The binding site on this Flavobacterium lipocalin-like domain-containing protein posed a mixed chemical problem. Its surface, mostly β-strand, set exposed phenylalanines among acidic and small polar side chains, so a binder had to cover greasy rings without stranding the neighboring charges away from water.

Target sequence: MKKLLTLLFLLPLTFVSCGEDEKDFVEQNYLVGNWEIIQKGTRSPQGVILYQDYLNNSNCKDNYIFNSDFTFESNDYTTEEPCVSDKIEGTYDRFSTIVTLDYTIQVGETTQEESKSLTIVSLTYTEAIIAYTDDLGEVVYLKLQKV

Starting nanobody (VHH) sequence: EVQLVESGGGLVQPGGSLRLSCAASGFTFSDYDIIHWVRRAPGKGEELVARLIPLYGSTYYADSVKGRFTISADISKNTAYLQMNSLRVEDTAVYYCARIQYYTEDVDEDNLRWHWGQGTLVTVSS

Computed backbone of the complex, before any changes:
């Protein structure tokens, strides 16, 4: 019998039937990997999320890489040749559906620490949907595919 | 037996301070343990308040507590802390310490093992 995500219980049904508190449990971490952005969506005034194909550079796709050592990077490539990434690197953590990111950016002659969060809307071994709020306060949805 | 035990909660007036402790037993905190403080207010879901990644010294704070709360850990005492300053009525909740361990002998390295404490009540009221 195969149990999928939300599954705190990969094995015996007896844990569920015992009625114990869920204070010691295991969660499958499909997030680790290289995720290319394939679609971007925003919510319409009617509440429907409208997805469009993500316009990637033909030679380099925008992505998120989450490593097992708590590091991440994201790449936002230019549309011009050669492929040049506006790269962000830092650390991450996952709490339930929330992914927290910590990184630094260059602001003038100084660096500034930033903390942001992403919401996991859905996550399988090969596909994911994440959401975040952009600088204009609009929620953006990204469809990701694992490479 | 692996345990996380929170302490330091209580009744405090608005503007006051409290320091929560999370003592670990049955294991020793390591750099690979991600330490969380989570709160649950009456009738509300869980909110991630603060998180520490000791390996990198990285911290995260919810917007509602930034500048007022500080997460820390003292490995030599096997204890994590949440310093809460300038407390507000809205901070009233049960506060839980939780830990992720990315790698254990019992699970694949792609799995996350969670341990939670029992919680400590913080009441901010005049």
């Amino acid at each position: 019998m195969k149990k999928l995500l939300t599954l705190l219980f990969l094995l015996p049904l007896t844990f569920v039937s015992c009625g114990e508190d869920e204070k010691d449990f295991v969660e499958q971490n499909y997030l680790v990997g290289n995720w290319e952005i394939i679609q971007k969506g925003t919510r319409s005034p009617q509440g429907v999320i409208l997805y469009q194909d993500y316009l990637n550079n033909s030679n380099c796709k925008d992505n998120y890489i989450f490593n097992s050592d708590f590091t991440f990077e994201s790449n936002d490539y230019t549309t011009e040749e050669p492929c040049v990434s506006d790269k962000i690197e830092g650390t991450y953590d996952r709490f339930s559906t929330i992914v927290t990111l910590d990184y630094t950016i260059q602001v003038g002659e100084t660096t500034q620490e930033e903390s942001k969060s992403l919401t996991i809307v859905s996550l399988t071994y090969t596909e994911a949907i994440i959401a975040y709020t952009d600088d204009l306060g609009e929620v953006v949805y990204l469809k990701l595919q694992k490479v | 037996e692996v345990q996380l035990v929170e302490s330091g909660g209580g009744l405090v007036q608005p503007g006051g301070s409290l320091r929560l402790s999370c003592a670990a037993s049955g294991f020793t905190f390591s750099d690979y343990d991600i330490i969380h403080w989570v709160r649950r207010a009456p009738g509300k879901g869980e909110e991630l308040v603060a998180r520490l990644i000791p390996l990198y010294g990285s911290t995260y704070y919810a917007d509602s507590v930034k500048g007022r709360f500080t997460i820390s850990a003292d490995i030599s005492k096997n204890t994590a802390y949440l310093q809460m300053n300038s407390l507000r009525v809205e901070d009233t909740a049960v506060y839980y310490c939780a830990r992720i361990q990315y790698y254990t002998e019992d699970v694949d390295e792609d799995n996350l093992r969670w341990h939670w404490g029992q919680g400590t009540l913080v009441t901010v009221s005049s």

All structures and binding effects described here were predicted by computation, and none was measured. Residues are numbered sequentially along each chain, not by an antibody scheme.

In the starting model, the binder's third variable loop, CDR3, paired its backbone with target Phe25, Glu27 and Asn29. CDR2 lay over target Thr91, Thr100 and Asp102, while CDR1 and the framework met target Asp93 and Phe95. Each trial edited the best design so far, called the reference, and was compared with it. Edits always name binder residues.

## Trial 1: Arg51Asn

Arg51 in CDR2 formed a salt bridge with target Asp102, hydrogen-bonded to Thr100 and lay against Asp93. With Arg51Asn, the design was expected to be a much weaker binder. No reliable pose emerged. Asparagine, short and neutral, probably could neither reach across this acidic patch nor offset its charge.

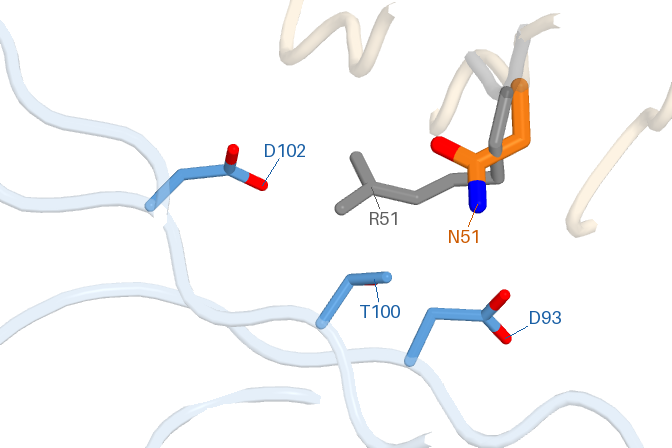
Arg51Asn is laid onto the reference pose, with the old side chain gray, the new one orange, and target Asp93, Thr100 and Asp102 blue. Throughout, dashed lines are the polar contacts of just the one model drawn; some don't hold up in repeat predictions, and the text doesn't count them.

## Trial 2: Trp114Asp

Trp114 in CDR3 rested against target Phe25, Glu27 and Phe95, hydrogen-bonding to Glu27 and pairing backbones with Phe25. Trp114Asp was computed to be highly unfavorable. The binder's placement became uncertain, plausibly because a carboxylate covered the phenylalanines poorly and repelled Glu27.

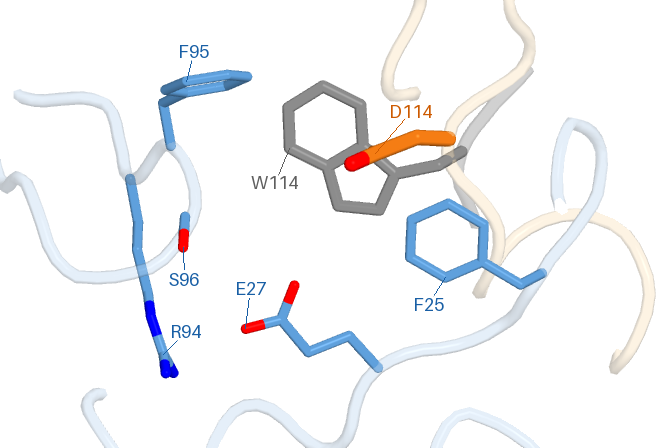
Trp114Asp is laid onto the reference pose near target Phe25, Glu27 and Phe95.

## Trial 3: Leu55Phe + Tyr102Trp

Both edits enlarged a side chain. Leu55 in CDR2 had no consistent target contact, while Tyr102 in CDR3 touched target Phe70. The modelled interface deteriorated sharply. With no dependable structure to inspect, the loss could not be assigned to either edit.

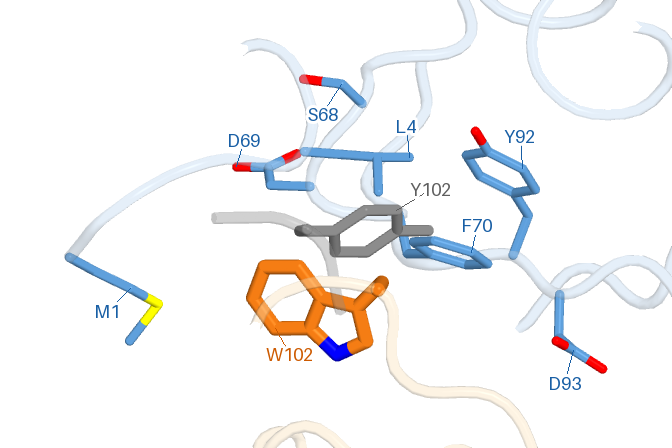
Tyr102Trp is shown with target Asp69, Phe70, Tyr92 and Asp93.

## Trial 4: Asp110Gln

Asp110 in CDR3 shared a backbone hydrogen bond with target Asn29. With Asp110Gln the modelled interaction got stronger, and this variant became the reference. Glutamine made the same backbone bond, so its contacts did not explain the gain. Removing a negative charge near an acidic target may have helped.

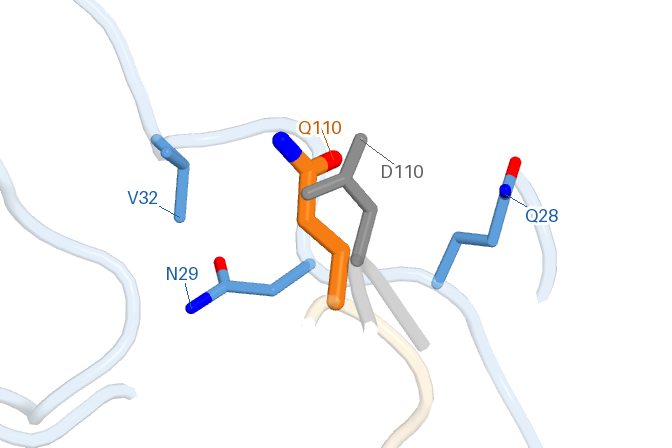
Asp110Gln is shown with target Gln28, Asn29 and Val32.

## Trial 5: Asp108Asn

Asp108Asn neutralized another CDR3 carboxylate, one without a persistent target partner. It was computed to be unfavorable and was dropped. Asn108 found no partner either, but contacts shifted elsewhere: binder Tyr102 gained a hydrogen bond to target Asp93, for example, while binder Leu112 left target Phe70. These mixed changes offered no clear cause, though removing negative charge evidently did not always help.

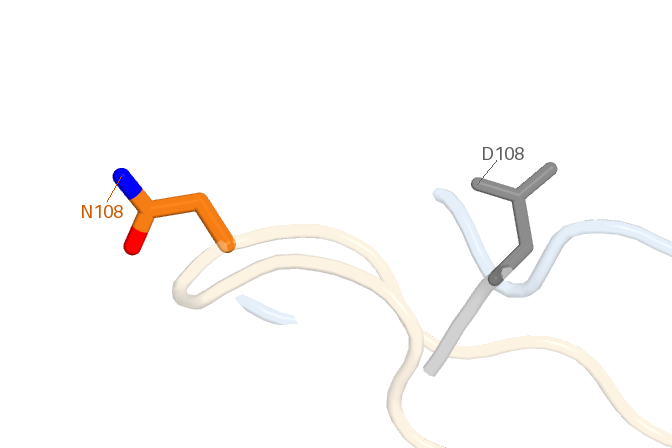
Asp108Asn is shown with the old binder laid onto the new pose and no target residue close enough to draw.

## Trial 6: His115Glu

His115 in CDR3 lay against target Asp24 and hydrogen-bonded to it. His115Glu made the modelled interaction far weaker. The complex could not be placed with confidence, and repulsion between the new carboxylate and Asp24 was a likely reason.

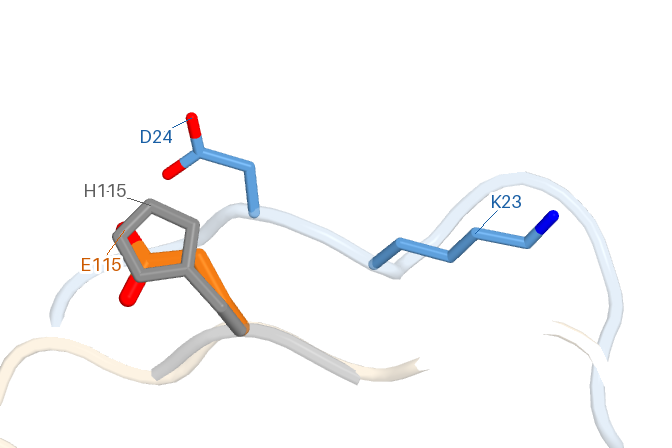
His115Glu is laid onto the reference pose beside target Lys23 and Asp24.

## Trial 7: Trp114Ser

Trp114Ser put a small, neutral, polar side chain where the indole had met target Phe25, Glu27 and Phe95. This variant was expected to be a far weaker binder, and its pose was unresolved. Since serine added no charge, lost nonpolar surface seemed enough to cause a large setback here.

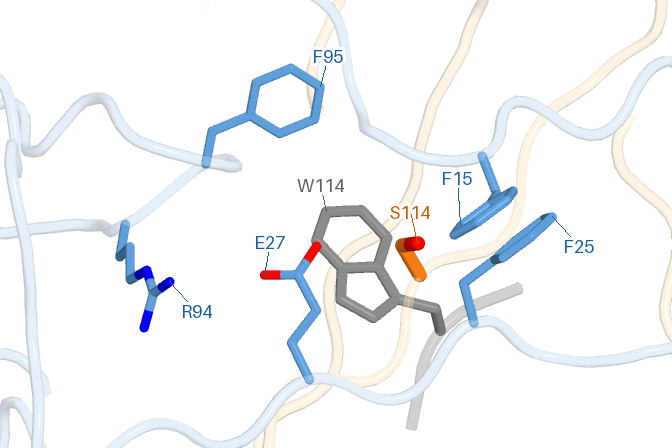
Trp114Ser is shown with target Phe25, Glu27 and Phe95.

## Trial 8: Tyr56Asn

Tyr56 in CDR2 lay across target Thr71 and Thr91 and hydrogen-bonded to the backbone of Asp69. After Tyr56Asn, the modelled interface deteriorated greatly, leaving no trustworthy pose. Asparagine could still form hydrogen bonds, but probably lacked the reach and flat surface to serve these partners together.

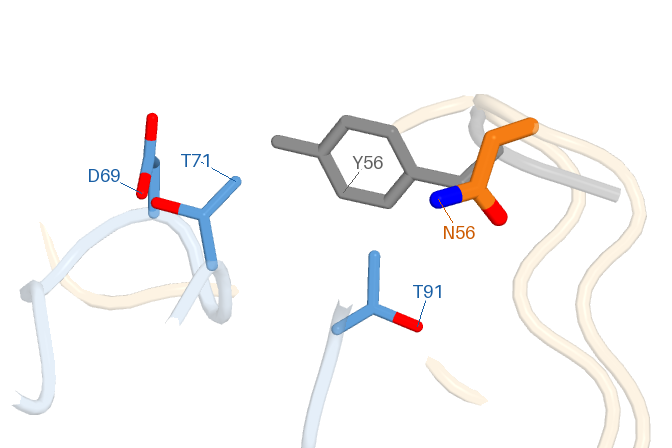
Tyr56Asn is laid onto the reference pose near target Asp69, Thr71 and Thr91.

## Trial 9: Ile53Val + Leu112Val

Ile53 in CDR2 only grazed target Thr91 and Tyr92. Leu112 in CDR3 paired backbones with target Glu27 and touched Glu27, Asn29 and Phe70. Shortening both to valine was computed to be strongly unfavorable, and no clear binding arrangement remained. Lost reach at position 112 was a plausible cause, but neither edit was tested alone.

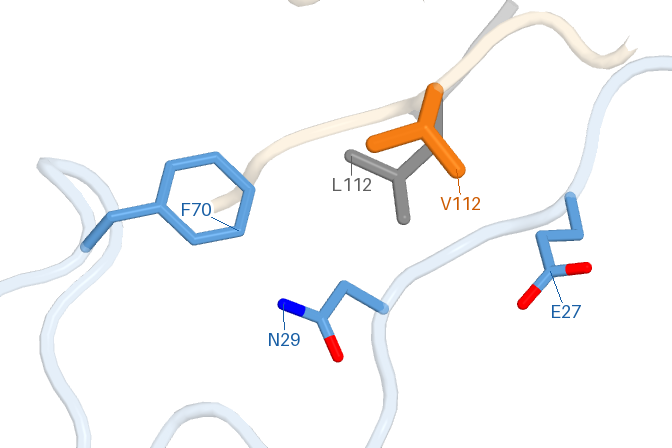
Leu112Val is shown with target Glu27, Asn29 and Phe70.

## Trial 10: Tyr56Ser + Thr59Tyr

These CDR2 edits removed the ring that met target Asp69, Thr71 and Thr91, and added one where Thr59 had brushed target Asp102 and Ser115. The modelled interaction got much weaker, with no settled pose. This was consistent with a need for the ring at position 56, although the new tyrosine might also have interfered.

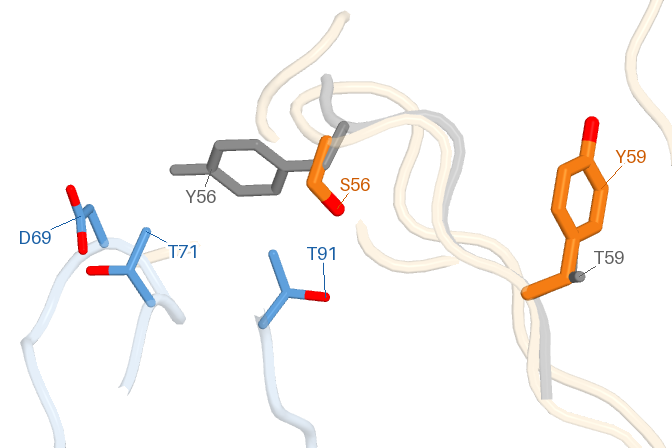
Tyr56Ser + Thr59Tyr is laid onto the reference pose near target Asp69, Thr71 and Thr91.

## Trial 11: Ser58Gly

Ser58 in CDR2 hydrogen-bonded to target Thr91 and sat against Asp102. Ser58Gly was expected to give a much weaker binder. Its contacts could not be read reliably, but glycine removed the hydroxyl and may also have loosened the loop.

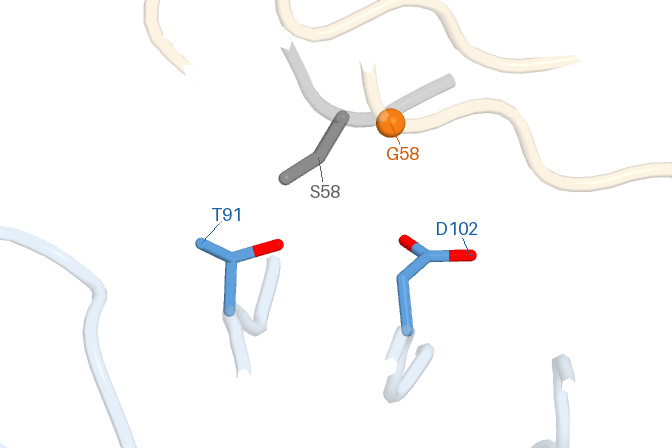
Ser58Gly is shown with target Thr91 and Asp102.

## Trial 12: Tyr102Leu

Tyr102Leu replaced the CDR3 ring touching target Phe70 with a branched aliphatic group. The modelled interface deteriorated severely, and the binder's position was left in doubt. Hydrophobicity alone seemed insufficient here, perhaps because a broad aromatic surface fitted Phe70 better.

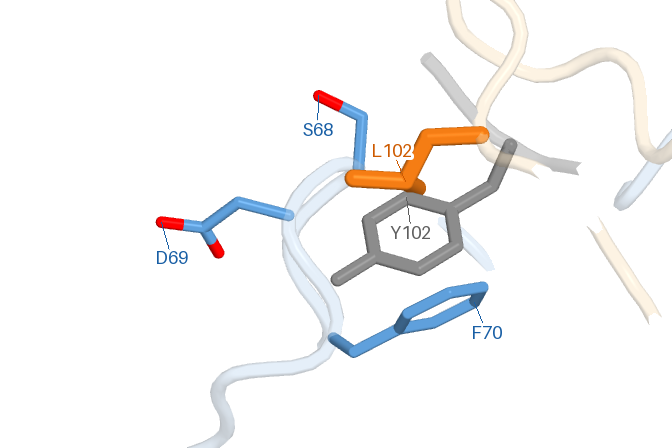
Tyr102Leu is shown with target Ser68, Asp69 and Phe70.

## Trial 13: Ile34Leu + Ser58Arg

Ile34 in CDR1 touched target Phe70 and Asp93, while Ser58 met target Thr91 and Asp102. Ile34Leu + Ser58Arg was computed to be very unfavorable and yielded no convincing pose. Despite its complementary charge, arginine may have been too bulky, or leucine may have fitted poorly. The trial could not separate these possibilities.

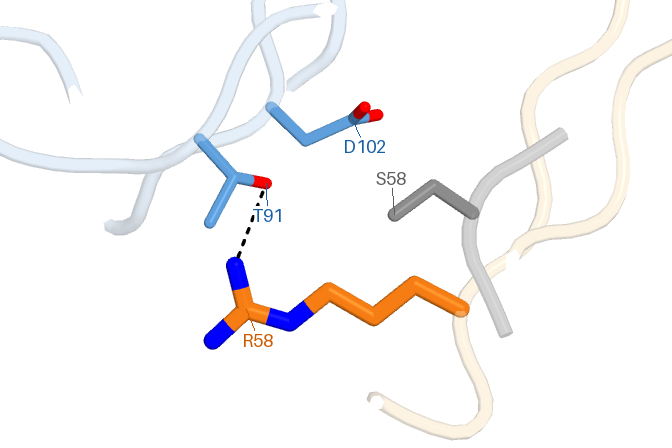
Ser58Arg is shown with target Thr91 and Asp102.

## Trial 14: Trp114Val

Trp114Val placed a small nonpolar group where tryptophan had spanned target Phe25, Glu27 and Phe95. The modelled interaction got weaker, so the reference stood. Valine kept the backbone bond and packing with Phe25 but lost Glu27 and Phe95. The setback was milder than with aspartate or serine, suggesting that nonpolar character preserved part of this position's role, while the rest needed the large indole.

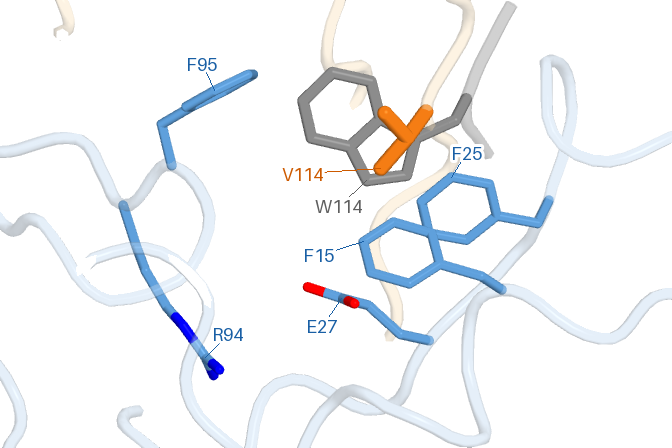
Trp114Val is shown with target Phe25, Glu27 and Phe95.

## Trial 15: Tyr102Trp + Val107Ala

Within CDR3, Tyr102 touched target Phe70, while Val107 had no lasting target contact in the current reference. Tyr102Trp + Val107Ala was expected to give a stronger binder, and both edits joined Asp110Gln in the reference. Trp102 kept Phe70 and also reached target Asp69, whereas Ala107 remained unengaged. The larger ring may have helped, though alanine could have altered the loop. In hindsight, the loss in trial 3 probably involved Leu55Phe or the different sequence context.

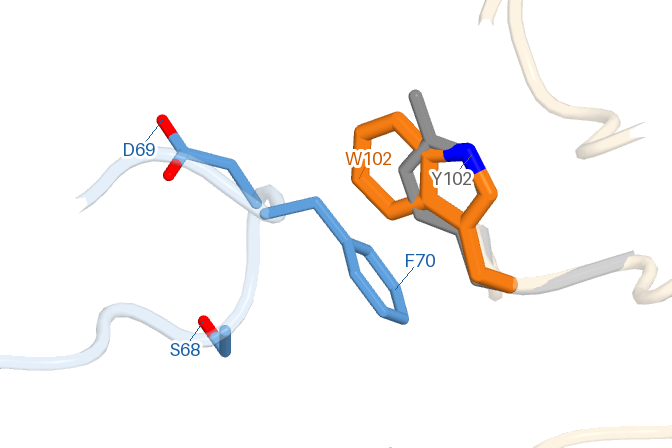
Tyr102Trp is shown with target Ser68, Asp69 and Phe70.

## Trial 16: Ile100Met

Ile100 in CDR3 made only glancing contact with target Asp93. With Ile100Met the modelled interface improved, and the edit was carried forward. Methionine settled against target Phe70, probably because its flexible, unbranched chain reached farther. Elsewhere, binder His36 gained contact with target Phe95, binder Tyr60 met target Ser117, and binder Gln110 added a hydrogen bond to target Asn29.

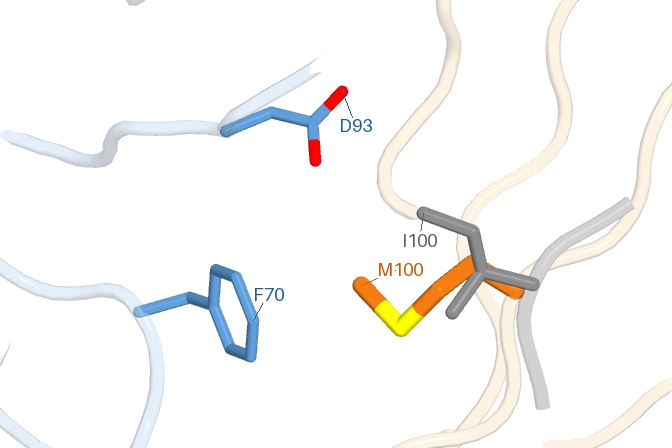
Ile100Met is shown with target Phe70 and Asp93.

## Trial 17: Gln110Asp + Asn111Glu

By now Gln110 hydrogen-bonded to target Asn29 and the backbone of Ser68, and its CDR3 neighbor Asn111 touched target Val26. Gln110Asp + Asn111Glu left the modelled interaction essentially unchanged and was not adopted. Asp110 kept only the backbone bond to Asn29, while Glu111 still met Val26. The contacts did not explain why these losses cost so little, and the two edits may have offset each other.

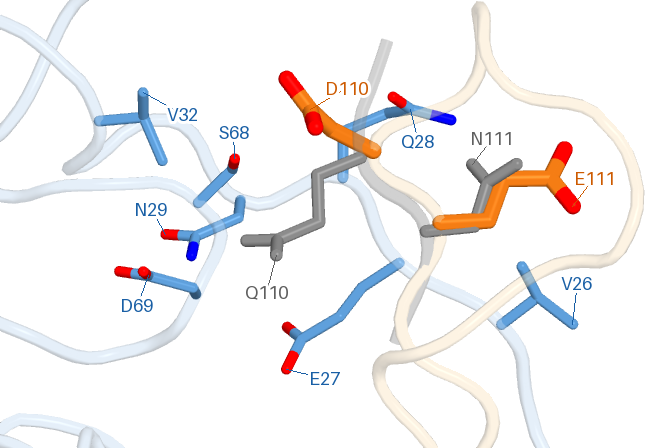
Gln110Asp + Asn111Glu is shown with target Val26, Gln28, Asn29 and Ser68.

## Trial 18: Ser58Asn

Ser58Asn substituted an amide for the hydroxyl beside target Thr91 and Asp102. It was computed to be unfavorable, and serine stayed. Asn58 hydrogen-bonded to both residues, but binder Tyr60 lost contact with target Ser117. The larger side chain may have displaced the loop enough to outweigh the added bond.

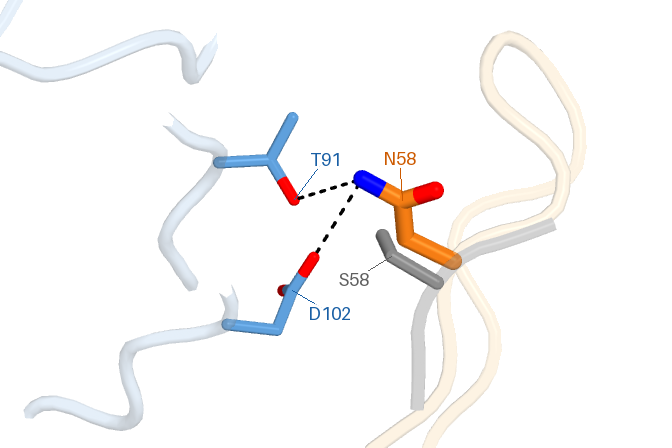
Ser58Asn is shown with target Thr91 and Asp102.

The best design of the series was the reference from trial 16, carrying Ile100Met + Tyr102Trp + Val107Ala + Asp110Gln, all in CDR3. It was expected to be a much stronger binder than the start, and its interface was predicted with confidence.

Final sequence: EVQLVESGGGLVQPGGSLRLSCAASGFTFSDYDIIHWVRRAPGKGEELVARLIPLYGSTYYADSVKGRFTISADISKNTAYLQMNSLRVEDTAVYYCARMQWYTEDADEQNLRWHWGQGTLVTVSS

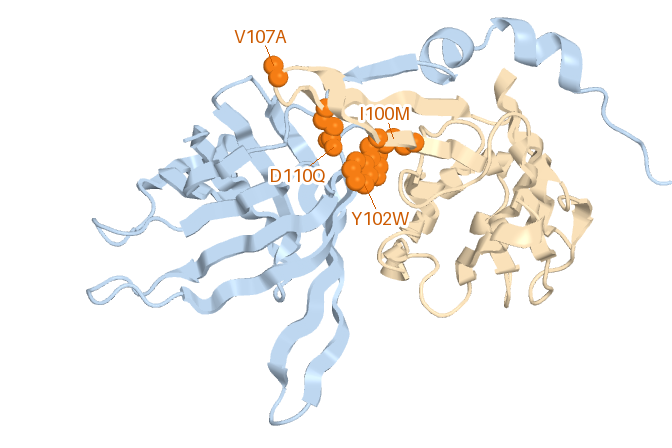
The whole final complex is shown with the target pale blue, the binder pale orange, and side chains that differ from the start as orange spheres.

Taken together, the predictions favored broad nonpolar cover for the target's phenylalanines. Binder Trp114 served target Phe25 and Phe95 better than any replacement tried, with framework Val38, Leu48 and Trp116 also surrounding Phe95. Target Phe70 was best met by an aromatic ring at binder position 102 and methionine at 100, alongside Ile34 and Leu112.

For the polar surface, they favored closely fitted partners: a long cation at binder position 51 for target Asp93 and Asp102, tyrosine at 56 across target Thr71 and Thr91, a small hydroxyl at 58, and histidine at 115 beside target Asp24. Backbone pairing through binder positions 110, 112 and 114 aligned CDR3 with the target, and glutamine suited 110, although aspartate was tolerated together with Glu111.

The predictions argued against acidic residues at binder positions 114 and 115, smaller side chains at 51, 56, 102 and 114, and either removing or enlarging the side chain at 58. An extra hydrogen bond or a removed negative charge did not by itself ensure stronger predicted binding.